# Redesigning a nanobody against a bacterial Tram-like protein

The target was a bacterial Tram-like protein: MNILNEAMKVLKLNLKPFDLTNLTKKKTYLCALNDENLLLIYTGKARFINKDAIFINNLANDFDLKYKYFFTKSPLCSKAKHYLEEKGFHIHAIL

The starting nanobody, numbered sequentially rather than by an antibody scheme, was: DVQLVESGGGLVQPGGSLRLSCAASGFTIGDKLMGWFRQAPGKEREFIGTITRSNGNTWYAVSEKGRFTISRDNSKNTLYLQMNSLRPEDTAVYYCARLRIPGDDEFYKYWGQGTLVTVSS

Folding the sequences together gives this model.
Amino acid sequence: MNILNEAMKVLKLNLKPFDLTNLTKKKTYLCALNDENLLLIYTGKARFINKDAIFINNLANDFDLKYKYFFTKSPLCSKAKHYLEEKGFHIHAIL
Amino acid sequence: DVQLVESGGGLVQPGGSLRLSCAASGFTIGDKLMGWFRQAPGKEREFIGTITRSNGNTWYAVSEKGRFTISRDNSKNTLYLQMNSLRPEDTAVYYCARLRIPGDDEFYKYWGQGTLVTVSS
């Protein structure tokens, strides 16, 4: 099961994959969404730090959707997690 | 009330240029994802391009080949489409829209009535 399908199963969301190539050149992110929900996934091996959280929030601001989710199986810095929670993300990290 | 009103369409000769305007009311245009679409007679609506709210970046459908430029003027709450090197196949009704998702017309939140562009000799 790829990480996108795993995230949707864990979050109990029915989402359509969205291609990010027109929004970013970074290859360590995936996106899926529906009428109300935005899911952003970090797939990189490096620890997700606050700089990455700022990037994710800026990316999410290009979507006008009611709910925002962030999912990762990568190490997640607590400062980065706090930042995204303050910006309204529902965080789900699996180690 | 959210309203979008397109203007600037008309009859133009091949190779000509037009600048379309989209006046917005009921919201601040710089705070939203905005885009342009067109629909030729008997065809499906076609994405032209979008301008992001986060940094004002633009991107365009590959078919535009650098002939079209999207811009906005936040002081006038207005979105623009500059169209150059116009061809008969550009004949269509042009719509601006407030989008929910970059480049996807199935998730329209609001869109205007359209302005007709006819490219013909």

All structures and changes in binding described here came from a computational model, not from measurements.

## Design 1: N55G

The N55G substitution in the binder's CDR2 left predicted affinity about the same. The model could not place the nanobody reliably on the target with either asparagine or glycine here, so there were no contacts to compare. The starting sequence remained the baseline.

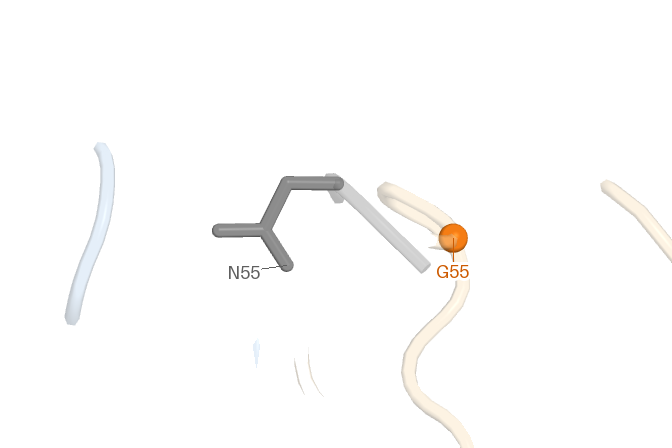
N55G with the old binder laid onto the new pose, the old side chain gray and the new orange; target residues, blue in close-ups, are too distant to appear. Only one of the repeated predictions is pictured each time, with dashes for its possible hydrogen bonds; the discussion ignores those that don't recur across predictions.

## Design 2: L33I and P102S

Combining L33I in CDR1 with P102S in CDR3 gave a poorer predicted binder, and neither was kept. One substitution reshaped a hydrophobic side chain, while the other replaced a rigid proline with a small polar residue. The binding mode was uncertain before and after, so contacts could not explain the decline.

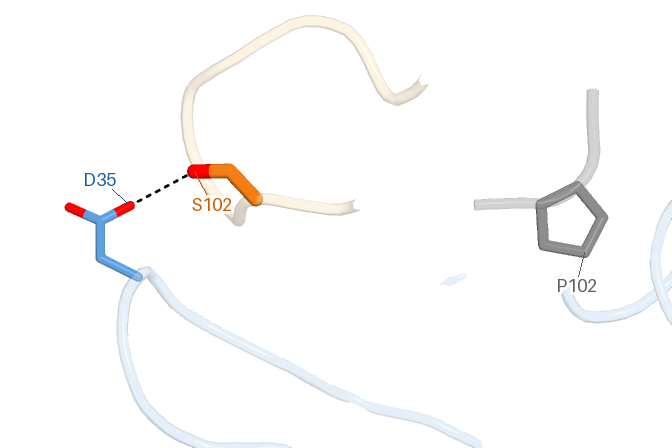
P102S near target Asp35, with the old binder laid onto the new pose.

## Design 3: L33N

With L33N alone, predicted affinity increased greatly. The nanobody now had a well-defined position on the target, in which its Asn33 hydrogen-bonded to the backbone of target Asp62. Leucine's side chain cannot make such a bond, so the small polar amide probably helped anchor CDR1. This design became the baseline.

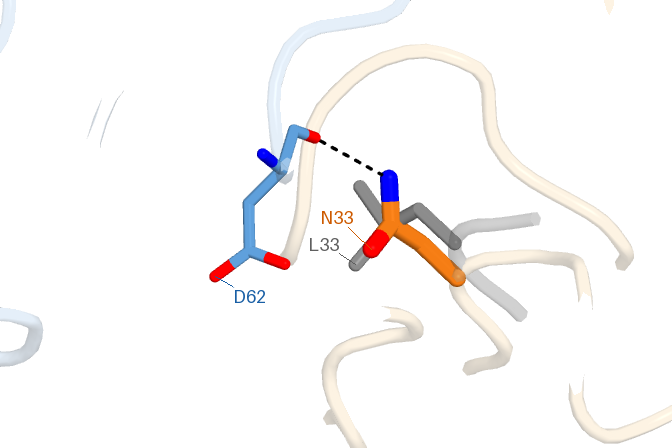
The binder's L33N substitution with target Asp62.

## Design 4: I101V and D104L

Two CDR3 substitutions, I101V and D104L, produced a better predicted binder. Binder Val101 sat against the same hydrophobic patch as the isoleucine before it, formed by target Phe18, Leu33, Phe63 and Leu65. Binder position 104 stayed peripheral: aspartate had grazed target Phe18, and leucine grazed target Leu33.

The smaller valine may have fitted more comfortably, or removing a charge beside the patch may have helped. Their effects could not be separated, and both were carried forward.

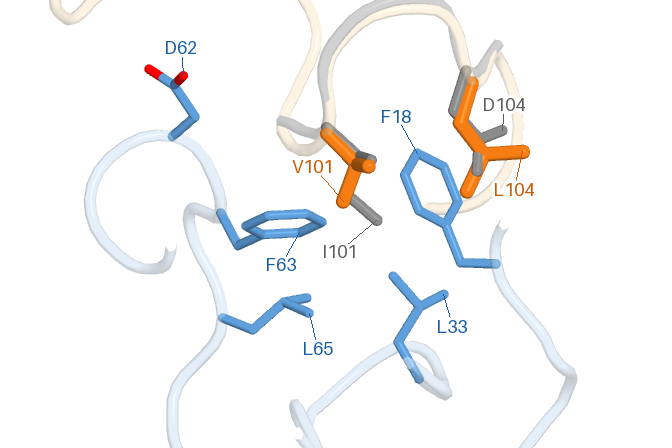
I101V and D104L with target Phe18, Leu33, Asp62, Phe63 and Leu65.

## Design 5: L99D and L104R

Predicted affinity decreased sharply when L99D and L104R were introduced into CDR3. Binder position 99 had no consistent target contact with either side chain. Binder Arg104 lay against target Phe18, replacing leucine's light touch on target Leu33, and binder Arg100 and Pro102 picked up some packing.

However, binder Trp59 lost contact with target Leu23, and binder Glu106 lost its salt bridge to target Lys16. The new charges may have rearranged the loop and shifted the interface. The baseline was unchanged.

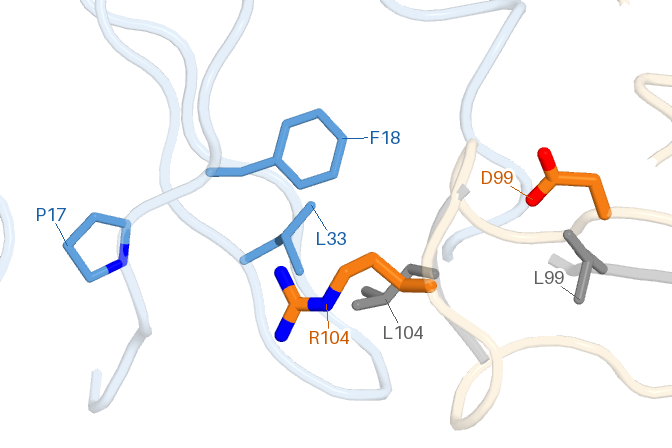
L99D and L104R with target Pro17, Phe18 and Leu33.

## Design 6: S54N and F107N

The design carrying S54N in CDR2 and F107N in CDR3 was a poorer predicted binder. Binder Ser54 had hydrogen-bonded to target Asp62 through both backbone and side chain, and asparagine kept only the backbone bond. Binder Phe107 had rested across target Leu33, Asn34 and Asp35, whereas Asn107 offered just a hydrogen bond to that Asp35. Either loss could have mattered, and both substitutions were dropped.

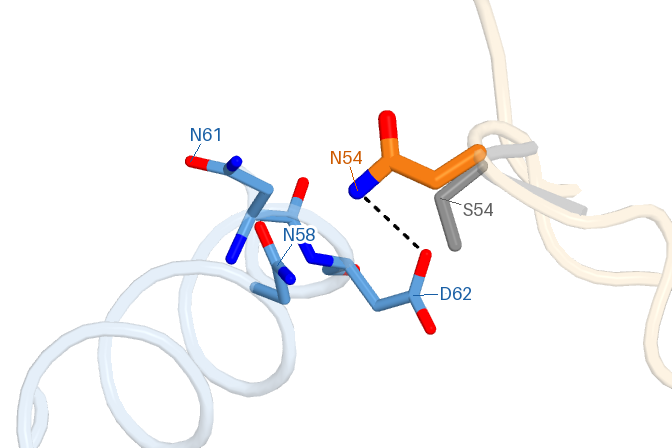
S54N with target Asn58, Asn61 and Asp62.

## Design 7: N33F and V101I

N33F together with the reversion V101I caused a large decrease in predicted affinity. The model no longer settled on a binding mode. Isoleucine at binder position 101 had been compatible with a well-defined complex in design 3, which made phenylalanine the likelier cause. Its bulky ring could not reproduce the hydrogen bond from binder Asn33 to the backbone of target Asp62. Design 4 stayed the baseline.

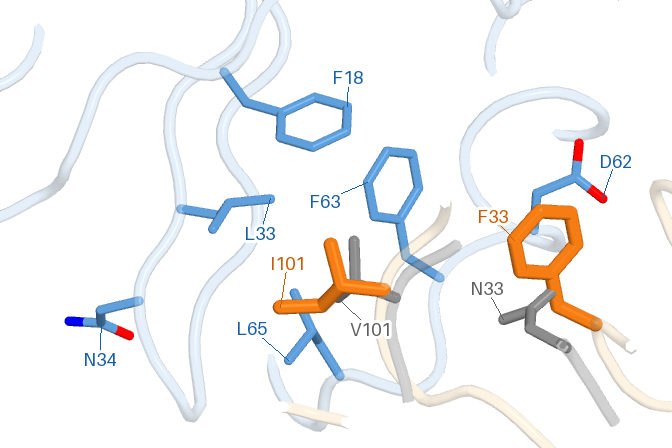
N33F and V101I with target Phe18, Leu33, Asn34, Asp62, Phe63 and Leu65.

## Design 8: N57I and L104T

Pairing N57I in CDR2 with L104T in CDR3 increased predicted affinity. Binder Asn57 had made no lasting contact, but isoleucine packed against target Leu23, a natural match of nonpolar side chains. Binder Thr104 gave up leucine's marginal contact with target Leu33.

The rest of CDR2 adjusted too. Binder Thr52 gained a hydrogen bond to target Asp62, while binder Arg53 and Ser54 gained bonds to the target backbone at Phe63 and Asn61, respectively. In exchange, target Asp62 lost its bond to the side chain of binder Ser54 and its packing with binder Pro102. The new contacts suggested a role for Ile57, although it was not tested alone. Both substitutions entered the baseline.

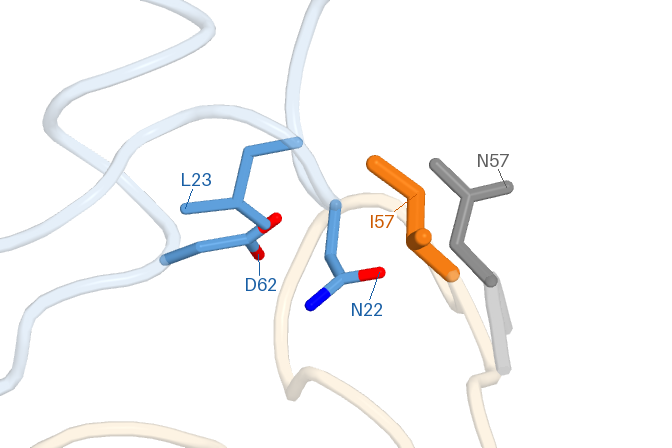
N57I with target Asn22, Leu23 and Asp62.

## Design 9: P102Y and T104I

P102Y and T104I made the nanobody a far poorer predicted binder. In the baseline, binder Pro102 had leaned on target Phe63, and binder Thr104 had no stable partner. The variant could not be placed with confidence. Exchanging a compact, backbone-constraining proline for a large tyrosine may have disturbed CDR3, though the isoleucine could also have contributed. Neither was retained.

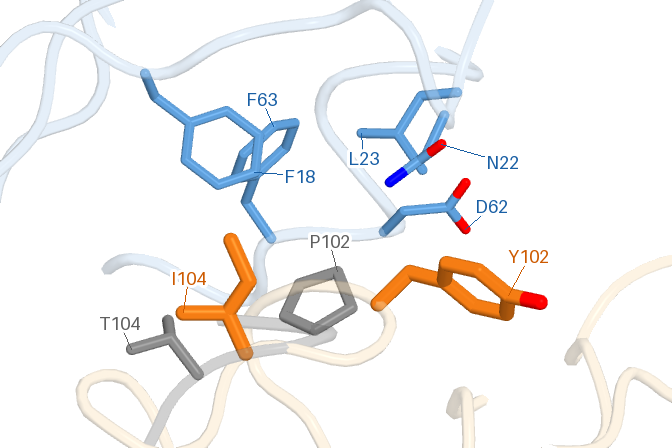
P102Y and T104I with target Phe18, Asn22, Leu23, Asp62 and Phe63.

## Design 10: K32G and S54M

After K32G in CDR1 and S54M in CDR2, predicted affinity was essentially unchanged. Removing binder Lys32 broke its salt bridge to target Asp64, but binder Arg98 and Lys109 formed salt bridges to that same aspartate and may have compensated. Binder Met54 lost serine's hydrogen bond to the backbone of target Asn61, yet still packed against that residue and kept its own backbone bond to target Asp62. With no clear gain, design 8 remained the baseline.

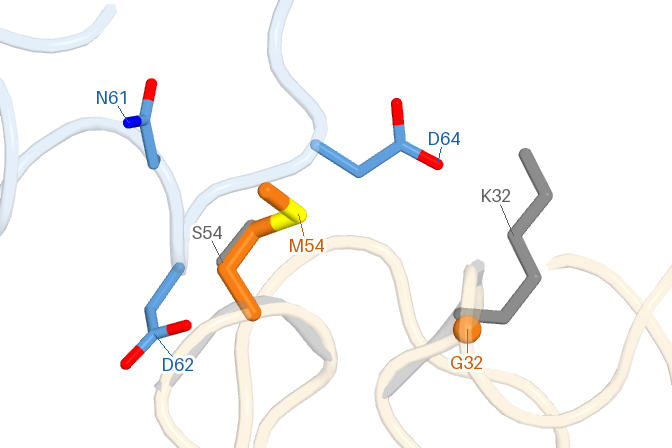
K32G and S54M with target Asn61, Asp62 and Asp64.

## Design 11: W59M

The single CDR2 substitution W59M decreased predicted affinity steeply. Methionine touched target Asn22 and Leu23 just as tryptophan had, and binder Pro102 even gained contact with target Asp62, so the contacts alone did not account for the result. A thin, flexible chain may have covered this surface less well than a broad, rigid ring. Tryptophan was kept.

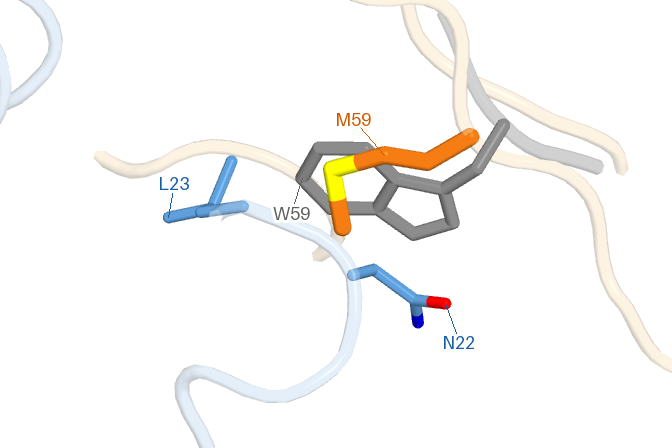
W59M with target Asn22 and Leu23.

## Design 12: P102V and F107N

Introducing P102V and F107N into CDR3 yielded a much poorer predicted binder. Binder Pro102 had packed against target Phe63, and binder Phe107 against target Leu33, Asn34 and Asp35. With both replaced, no reliable complex emerged. F107N had still allowed one in design 6, hinting that losing the proline added to the damage, although that design had a different baseline. The pair was discarded.

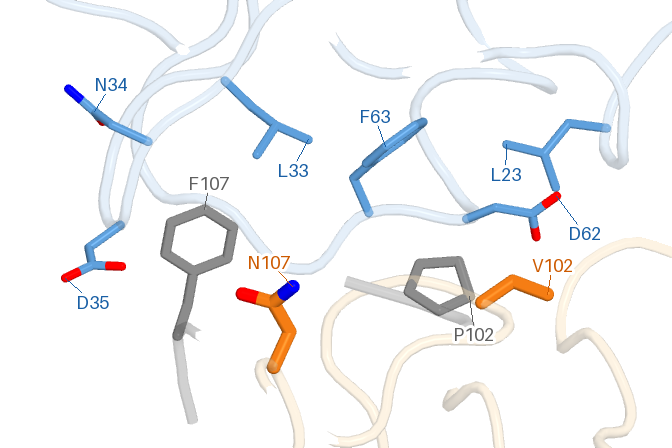
P102V and F107N with target Leu23, Leu33, Asn34, Asp35, Asp62 and Phe63.

## Design 13: R53D and F107Y

R53D in CDR2 and F107Y in CDR3 brought a large decrease in predicted affinity. Binder Tyr107 preserved phenylalanine's contacts, but position 53 changed drastically. Arginine had formed a salt bridge with target Asp64, packed against it, and hydrogen-bonded to the target backbone at Asn61 and Phe63. Aspartate instead put a negative charge close to target Asp62.

Binder Lys32 also lost its salt bridge, and binder Thr52 and Ser54 lost hydrogen bonds. A charge mismatch with this acidic stretch of the target was the most plausible explanation, though neither substitution was isolated. The baseline stood.

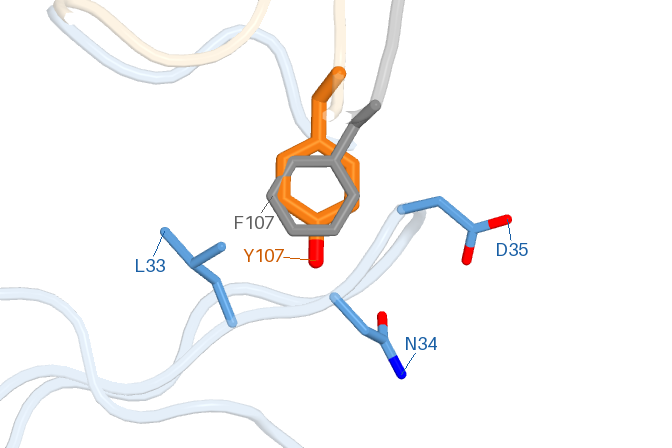
F107Y with target Leu33, Asn34 and Asp35.

## Design 14: N33S and N55G

With N33S and N55G, the nanobody was a far poorer predicted binder. Binder Ser33 maintained the hydrogen bond to the backbone of target Asp62. Binder Asn55, however, had bonded to the backbone of target Asn58 and held target Asp62 through packing and hydrogen bonds, and glycine kept none of this.

Binder Thr52 and Arg53 lost contacts as well, and new packing elsewhere apparently did not compensate. The pattern pointed to a loosened CDR2, and neither substitution was adopted.

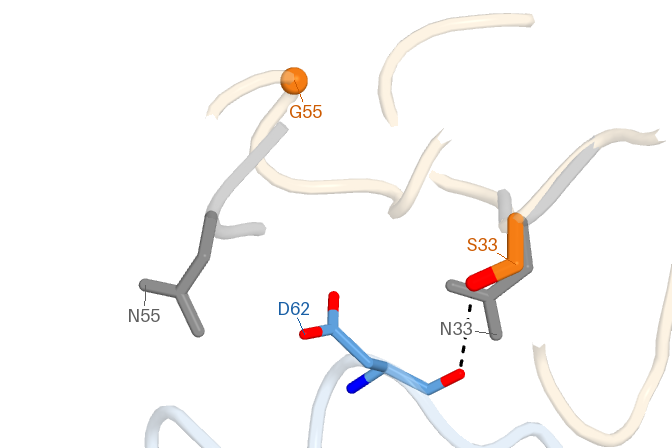
N33S and N55G with target Asp62, the old binder laid onto the new pose.

## Design 15: N55G and L99I

Predicted affinity also decreased greatly when N55G was paired with L99I. Binder position 99 made no sustained contact before or after, while Gly55 again gave up the interactions with target Asn58 and Asp62. As in design 14, binder Thr52 lost its bond to target Asp62, and binder Arg53 lost its bond to target Phe63 and its packing against target Asp64.

The repeated losses implicated the shared glycine. N55G had probably been neutral in design 1 because there was no settled interface to disrupt. The baseline was retained.

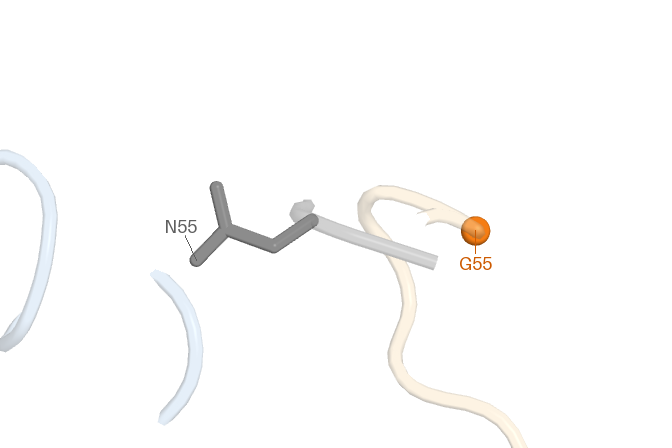
N55G with the old binder laid onto the new pose and no target residue near enough to be drawn.

## Design 16: N33R and T52Y

N33R in CDR1 and T52Y in CDR2 resulted in a much poorer predicted binder. Binder Asn33 and Thr52 had both hydrogen-bonded to target Asp62, and after their replacement the nanobody's placement became uncertain. Arginine might seem suited to an acidic surface, but there was probably too little room for one or both of the larger side chains. Both were rejected.

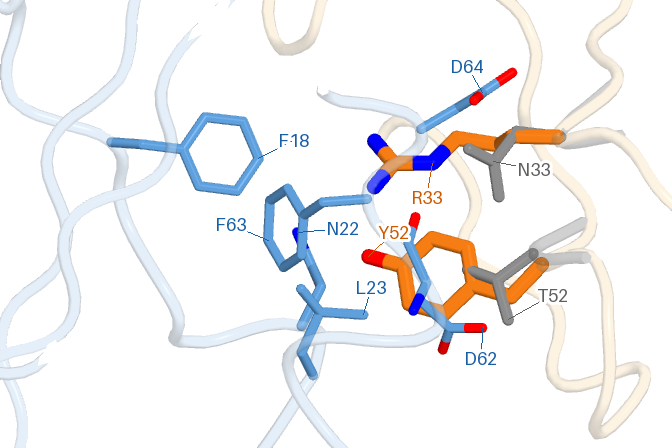
N33R and T52Y laid onto the baseline's pose, with target residues including Asp62, Phe63 and Asp64.

## Design 17: V101F and F107H

The CDR3 substitutions V101F and F107H decreased predicted affinity sharply. Binder Phe101 reached the same hydrophobic patch as valine, but His107 lost the packing against target Leu33, Asn34 and Asp35. Binder Glu106 also lost its salt bridge to target Lys16, although binder Arg100 gained one to target Asp35. Extra bulk at position 101 may have displaced the loop, or the more polar histidine may have suited its site poorly. Neither was carried forward.

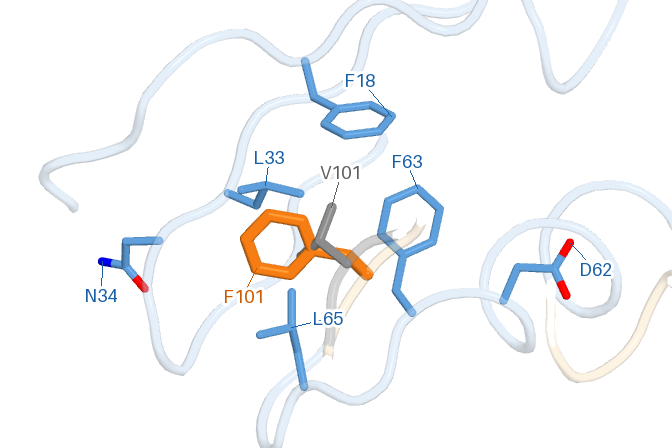
V101F with target Phe18, Leu33, Asn34, Asp62, Phe63 and Leu65.

## What the predictions favored

Design 8 was the best overall, a far better predicted binder than the start, with a confidently modelled interface. Its net substitutions were L33N, N57I, I101V and D104T.

Its sequence was: DVQLVESGGGLVQPGGSLRLSCAASGFTIGDKNMGWFRQAPGKEREFIGTITRSNGITWYAVSEKGRFTISRDNSKNTLYLQMNSLRPEDTAVYYCARLRVPGTDEFYKYWGQGTLVTVSS

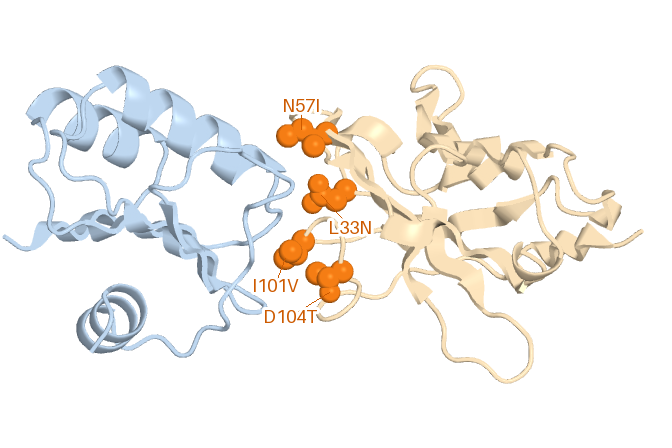
The final complex, with the target pale blue, the binder pale orange and side chains that differ from the start as orange spheres.

Around target Asp62 and Asp64, the predictions favored compact hydrogen-bonding residues backed by positive charge. Binder Asn33, Thr52, Ser54 and Asn55 surrounded the first aspartate, while binder Lys32 and Arg53 paired with the second. Asn33 had the clearest support, having improved the design on its own, whereas Lys32 and Ser54 could be replaced together with little effect.

The target's nonpolar surfaces called for hydrophobic side chains of suitable size and shape. Binder Ile57 and the large aromatic Trp59 covered target Leu23. In CDR3, a modest aliphatic residue such as Val101 fitted the patch of target Phe18, Leu33, Phe63 and Leu65. Binder Pro102 and the ring of Phe107 extended that packing, and binder Glu106 supplied a negative charge for target Lys16.

The predictions argued against replacing binder Trp59 with methionine. Less certainly, since the evidence came from paired substitutions, they disfavored bulky residues at binder positions 33, 52 and 101, an acid at 53, glycine at 55, new charges at 99 and 104, loss of Pro102, and smaller polar residues at 107.